# Design review of a minibinder against a DUF1870 protein

The target was a DUF1870 domain-containing protein from Enterobacterales.

Target sequence: MTNKELKALRQILALECSEAAEHIGQVTTRTWQRWEDGSRAVPDDVANEITDFATLRDNMTEDRFEEFRRKGERITLNFYMTVDEFEKATGKRNVVMWKITNSVAGECLSAGIANLI

Starting binder sequence: SISPQRLKKAFSKIQNKTKSPAVAERVRQFSIRHLGGGDANEIARETKAYLRENGAEEFLKEFQ

Computed backbone of the complex, before any changes:
């Protein structure tokens, strides 16, 4: 995985460098930034985990488009302003899932298949 | 029943050891369902069924 690919996947997941560093890399924000600027090679385990989250996001997006096609009308999706709101609604304090959920919701809004609440 | 930690370890081992790209990718998809919060026991049952049906029975021991 290249430094540019790592950065692109983090951005598609809507993660800040600090969030990706903590929850995916289990490193400091500074170490994550060195992976993204190319001054340090991306570890294979980090590359695999962020790729798996990106696939999870793709699967979630595909599920929403399938829901739209089956329903024949715009779907309603939650968009969570804070991780606390996400935790209250889902029962889990999960920053990465919070950001992925919002990223999918935003894509579906942009595609014209969803309204957000 | 299988713990989430044992399930994650099983997925990693199968993906690293199999010589079949198809088995590796299908097991990766099961792992991703678990990453997204899917039920560990249901996913383990489906993974084991896939392994039996696709000639990868050598990996069933990973779920013990």
């Amino acid at each position: 995985m290249t430094n540019k690919e790592l950065k692109a996947l983090r951005q598609i997941l809507a993660l800040e460098c600090s969030e990706a560093a903590e929850h995916i890399g289990q490193v400091t924000t500074r170490t994550w930034q060195r992976w993204e600027d190319g001054s340090r090679a991306v570890p294979d385990d980090v590359a695999n985990e962020i790729t798996d989250f990106a696939t999870l996001r793709d699967n979630m997006t595909e599920d929403r488009f399938e829901e739209f096609r089956r329903k024949g009308e715009r779907i309603t999706l939650n968009f969570y302003m804070t991780v606390d709101e996400f935790e209250k609604a889902t029962g889990k304090r999960n920053v990465v899932m919070w950001k992925i959920t919002n990223s999918v919701a935003g894509e579906c809004l942009s595609a014209g298949i969803a309204n957000l609440i | 029943s299988i713990s989430p930690q044992r399930l994650k370890k099983a997925f990693s081992k199968i993906q690293n050891k199999t010589k079949s790209p198809a088995v590796a990718e299908r097991v990766r998809q099961f792992s991703i369902r678990h990453l997204g919060g899917g039920d560990a026991n249901e996913i383990a049952r489906e993974t084991k069924a896939y392994l039996r049906e696709n000639g990868a029975e050598e990996f069933l021991k990973e779920f013990q």

All structures and effects on binding described here were computed, and none has been tested by experiment.

1. Incorporating Gln15Arg in the binder's first helix was predicted to boost affinity over the starting design. Gln15 had made no consistent contact with the target, whereas Arg15 lay against target Asn48 and formed a salt bridge with Asp52. Two contacts also appeared elsewhere: a salt bridge from binder Lys8 to target Glu49 and a hydrogen bond from binder Ser31 to target Asp52. The long, positive side chain probably suited this acidic surface and helped settle both helices against it. This became the working design.

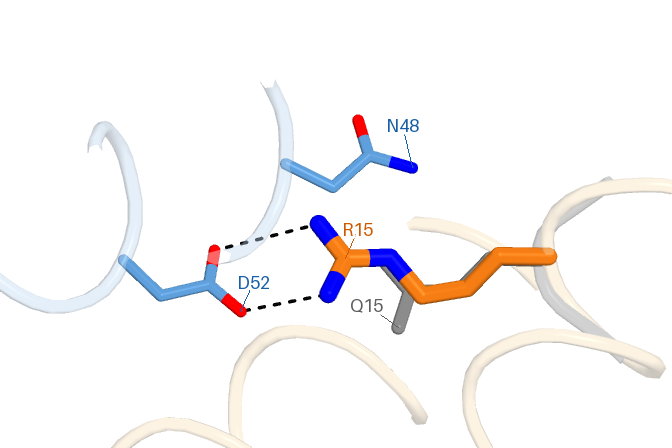
Gln15Arg beside target Asn48 and Asp52, with the old binder laid onto the new pose, the old side chain in gray, the new one in orange and target residues in blue. Throughout, dashed lines are the polar contacts of just the one model drawn; the text counts only contacts that most of the models share.

2. When Arg15Gln and Ile32Gln were engineered in together, the binder was predicted to be a far looser partner than the working design. It could no longer be placed reliably on the target. The substitutions removed both the arginine that had paired with target Asp52 and the second-helix isoleucine that had rested on target Asp52, Thr55 and Leu56. A polar glutamine plausibly suited that partly hydrophobic patch poorly, but the loss could not be apportioned between the two changes. Neither was kept.

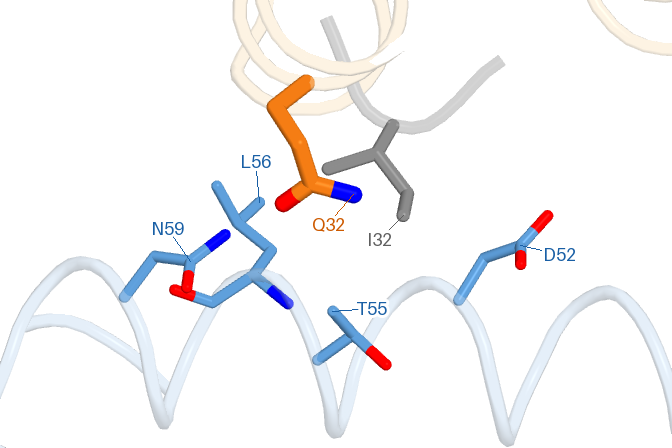
Ile32Gln with target Asp52, Thr55, Leu56 and Asn59.

3. The Gln64Asp variant seemed, in the models, to bind about as strongly as the working design. This residue sat in the loop at the binder's C terminus, and neither glutamine nor aspartate kept any contact with the target. The added negative charge was presumably too remote to matter, and Gln64 was retained.

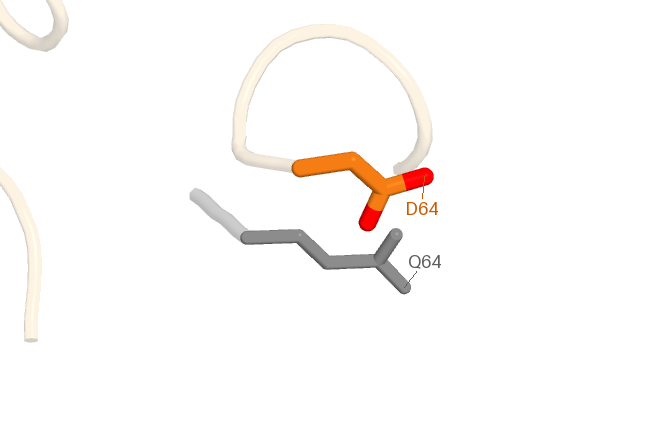
Gln64Asp, with no target residue near enough to be drawn.

4. Incorporating Asn16Ser and Arg28Gln raised the predicted affinity. In the first helix, Asn16 had only grazed target Asn48, and Ser16 made no lasting contact. In the second, Arg28 had formed a salt bridge with target Asp52 while leaning on and hydrogen bonding to Thr55; Gln28 instead made a hydrogen bond to Asp52. With binder Arg15 already paired to that carboxylate, a neutral donor may have been sufficient, although neither substitution could be credited alone. Both were carried into the working design.

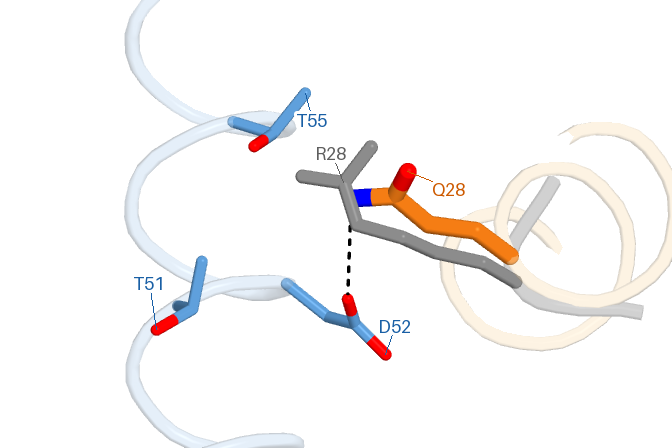
Arg28Gln with target Thr51, Asp52 and Thr55.

5. With Arg15Gln and Ser31Asn engineered into the binder, the target was expected to find it a much looser partner. No dependable bound arrangement emerged. Both original residues had engaged target Asp52, Arg15 through its salt bridge and Ser31, from the second helix, through a hydrogen bond. Removing the charge while enlarging the small serine may have disrupted the network around that aspartate, though the separate effects were unresolved. The working design stayed as it was.

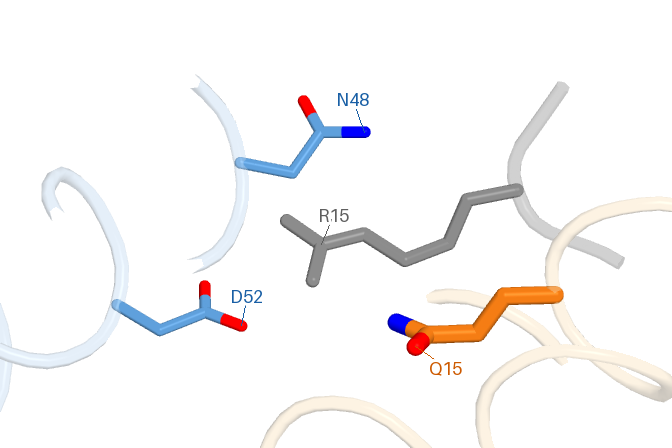
Arg15Gln with target Asn48 and Asp52.

6. The Ser12Asn variant appeared from the predictions to bind more strongly than the working design. Ser12, in the first helix, had only brushed target Asp45 and Asn48. Asn12 settled against Asp45 and formed a hydrogen bond with Asn48. The longer side chain and its amide probably bridged a gap that serine could scarcely span, while remaining polar enough for this surface. The substitution joined the working design.

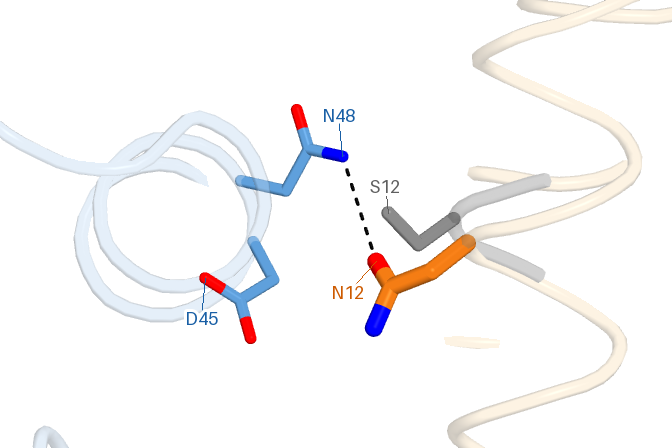
Ser12Asn with target Asp45 and Asn48.

7. Incorporating Ile32Phe was predicted to reduce affinity sharply. Isoleucine had fitted against target Asp52, Thr55 and Leu56, but with phenylalanine the binder's position on the target became uncertain. Because the replacement was also hydrophobic, the result suggested that size and shape mattered here, perhaps because a rigid ring could not fit the space occupied by a compact, branched side chain. Ile32 was retained.

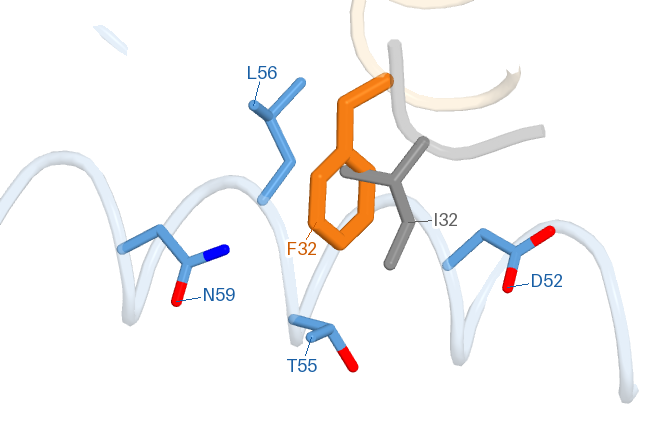
Ile32Phe with target Asp52, Thr55, Leu56 and Asn59.

8. Once Val27Ile was engineered in, the binder was computed to be an essentially unchanged partner for the target. Although position 27 lay in the second helix next to the interface residue Gln28, neither valine nor isoleucine consistently touched the target. The extra carbon apparently added nothing to the interface, and the working design kept Val27.

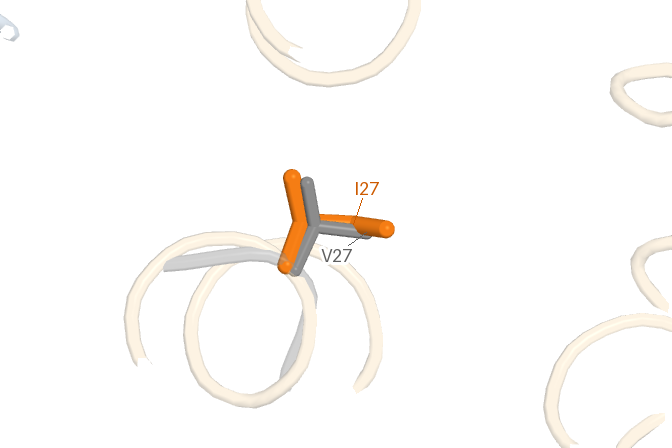
Val27Ile, with no target residue close enough to appear.

9. The Leu35Asp variant seemed, as modelled, to bind far less strongly than the working design. Leu35, in the second helix, had nestled against target Glu49, Asp52 and Phe53. With aspartate the binder adopted a different pose, in which position 35 met target Leu56 instead. A carboxylate in the original location would have faced two acidic residues and offered little to the phenylalanine ring, which could explain the shift. The substitution was dropped.

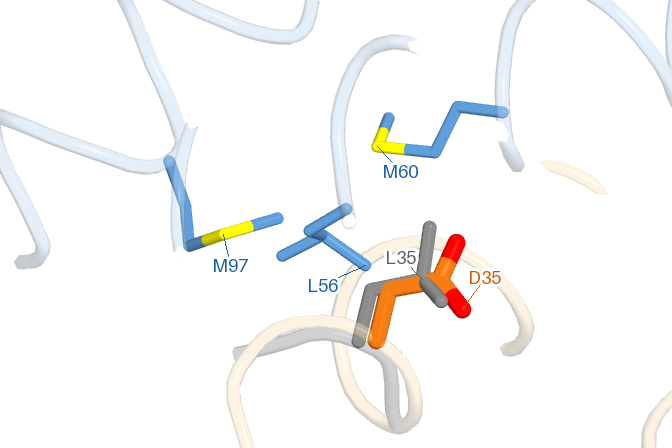
Leu35Asp with target Leu56, Met60 and Met97, the old binder laid onto the new pose.

10. Incorporating Leu35Met greatly lowered the predicted affinity. Methionine touched the same target residues as leucine, namely Glu49, Asp52 and Phe53, so the local contacts did not explain the size of the loss. Nearby, however, the backbone of binder loop residue Gly37 lost its hydrogen bond to target Lys92. The more flexible, unbranched side chain may have seated this end of the helix differently. Leu35 stayed.

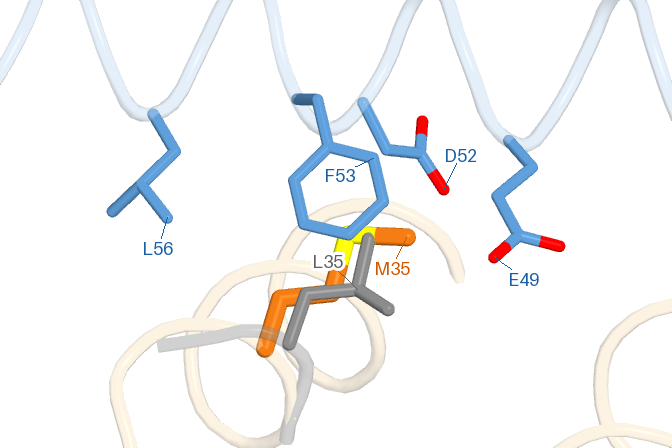
Leu35Met with target Glu49, Asp52, Phe53 and Leu56.

11. When Leu35Asn was engineered into the binder, the target was predicted to find it a looser partner. Asparagine still met target Phe53 but gave up leucine's contacts with Glu49 and Asp52. It is branched like leucine, yet smaller and polar, and probably filled the site less well. The penalty was milder than with aspartate, consistent with the absence of charge repulsion, but the substitution was not adopted.

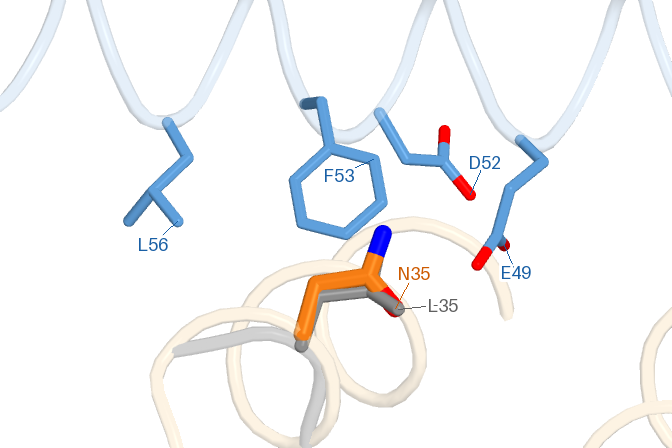
Leu35Asn with target Glu49, Asp52, Phe53 and Leu56.

12. The variant combining Arg15Gln and Leu35His appeared in the predictions to bind much less strongly than the working design. Its placement was too uncertain for new contacts to be assigned. It lacked both the arginine that had engaged target Asn48 and Asp52 and the leucine that had covered Glu49, Asp52 and Phe53. Either change could have been costly, so the design gave no separate verdict on histidine. Both were set aside.

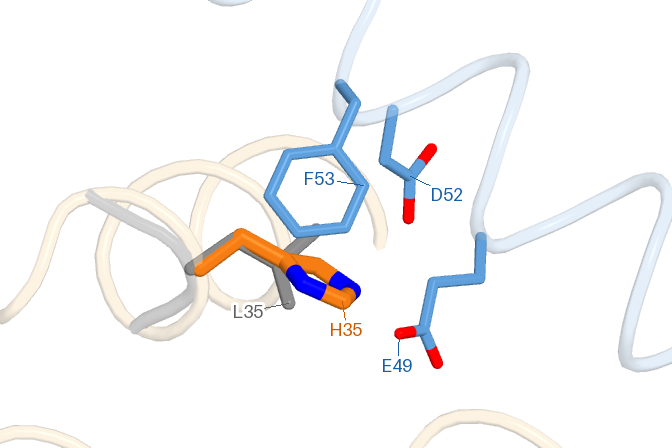
Leu35His with target Glu49, Asp52 and Phe53, the variant laid onto the earlier design's pose.

13. Incorporating Arg15Tyr was expected to reduce affinity by a wide margin. Like arginine, tyrosine lay against target Asn48, but it offered Asp52 a hydrogen bond in place of the salt bridge. Reaching the same neighbors was apparently insufficient, and a neutral hydroxyl probably complemented the carboxylate less well than a charged guanidinium group. The working design kept Arg15.

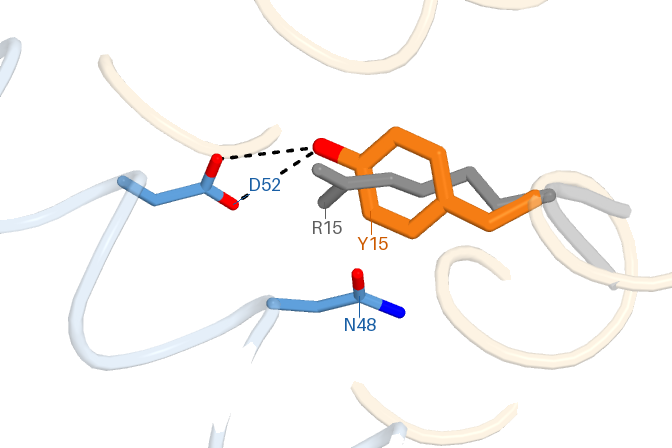
Arg15Tyr with target Asn48 and Asp52.

14. With Arg15Lys engineered in, the binder was modelled as a far looser partner. Lysine preserved the salt bridge to target Asp52 but lost the contact with Asn48. Positive charge alone therefore seemed inadequate. Arginine's broad, flat end group could apparently serve both target residues at once, which lysine's small ammonium group did not. Lysine was not carried forward.

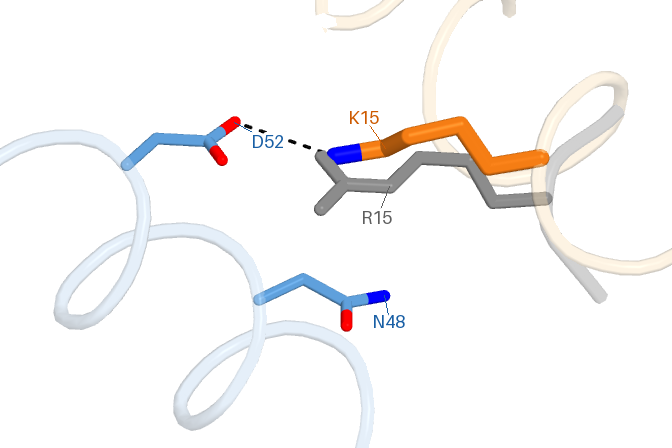
Arg15Lys with target Asn48 and Asp52.

15. The Arg15Glu variant seemed, by prediction, to bind far less strongly than the working design. Glutamate put a negative charge close to target Asp52, where arginine had formed a salt bridge. Binder Asn12 also lost its hydrogen bond to target Asn48, and binder Leu35 its contact with target Glu49. Repulsion at this position probably disturbed the fit of both helices. Arg15 was again retained.

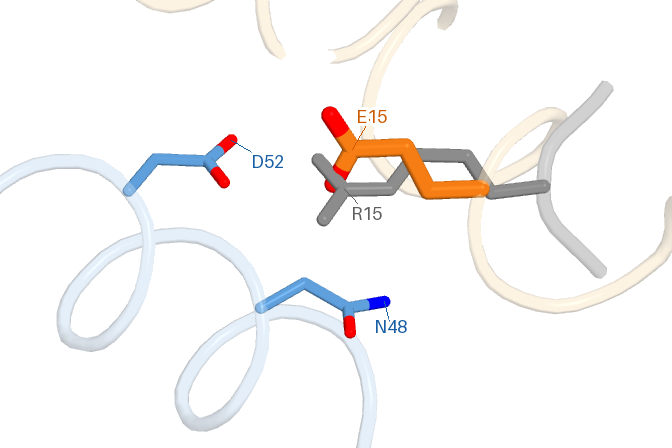
Arg15Glu with target Asn48 and Asp52.

16. Incorporating Gln28Arg left the predicted affinity about the same. Gln28 had hydrogen bonded to target Asp52, whereas the restored arginine lay along target Thr55 and hydrogen bonded to it, without regaining its original salt bridge. One polar contact apparently compensated for the other. This cautioned against attributing the gain in design 4 to Arg28Gln alone, although the binder had since acquired Asn12. The working design kept Gln28.

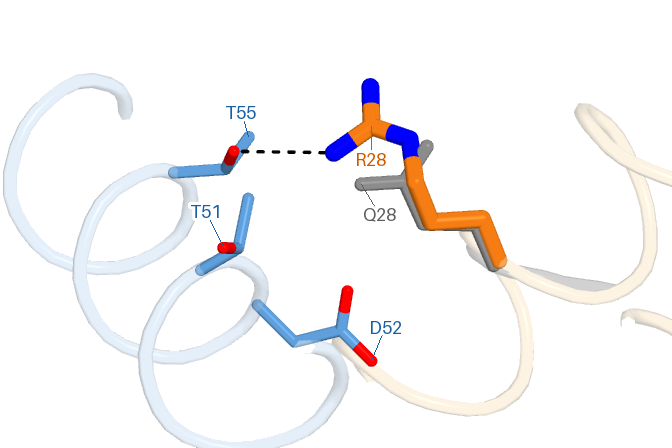
Gln28Arg with target Thr51, Asp52 and Thr55.

The best design overall was design 6, which carried Ser12Asn, Gln15Arg, Asn16Ser and Arg28Gln. It was predicted to bind far better than the starting design, and its interface was modelled with confidence.

Final binder sequence: SISPQRLKKAFNKIRSKTKSPAVAERVQQFSIRHLGGGDANEIARETKAYLRENGAEEFLKEFQ

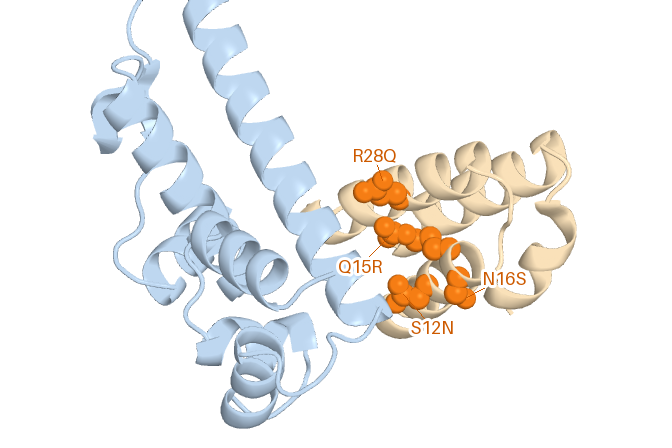
The whole final complex, with the target in pale blue, the binder in pale orange and the side chains that differ from the start as orange spheres.

The predictions favored a binder that surrounded target Asp52 with complementary groups from two helices. In the first helix, position 15 called for arginine, which combined a salt bridge to Asp52 with contact against target Asn48. Asparagine was preferred to serine at binder position 12, where it reached target Asp45 and Asn48. Binder Lys8 paired with target Glu49, though it was never varied.

In the second helix, the predictions favored branched aliphatic side chains: Ile32 against target Asp52, Thr55 and Leu56, and Leu35 against target Glu49, Asp52 and Phe53. Binder position 28 accepted either glutamine or arginine as a hydrogen bond donor. Binder Ser31 bonded to target Asp52, and the backbone of binder Gly37 to target Lys92, but neither position was tested on its own. The substitutions at positions 27 and 64, outside the interface, made no appreciable difference.

The predictions argued against acidic residues at binder positions 15 and 35, a bulky ring at 32 and a polar amide at 35. Even lysine for Arg15 and methionine for Leu35 carried large predicted penalties, so the models favored preserving the shape of these side chains as well as their charge or hydrophobicity.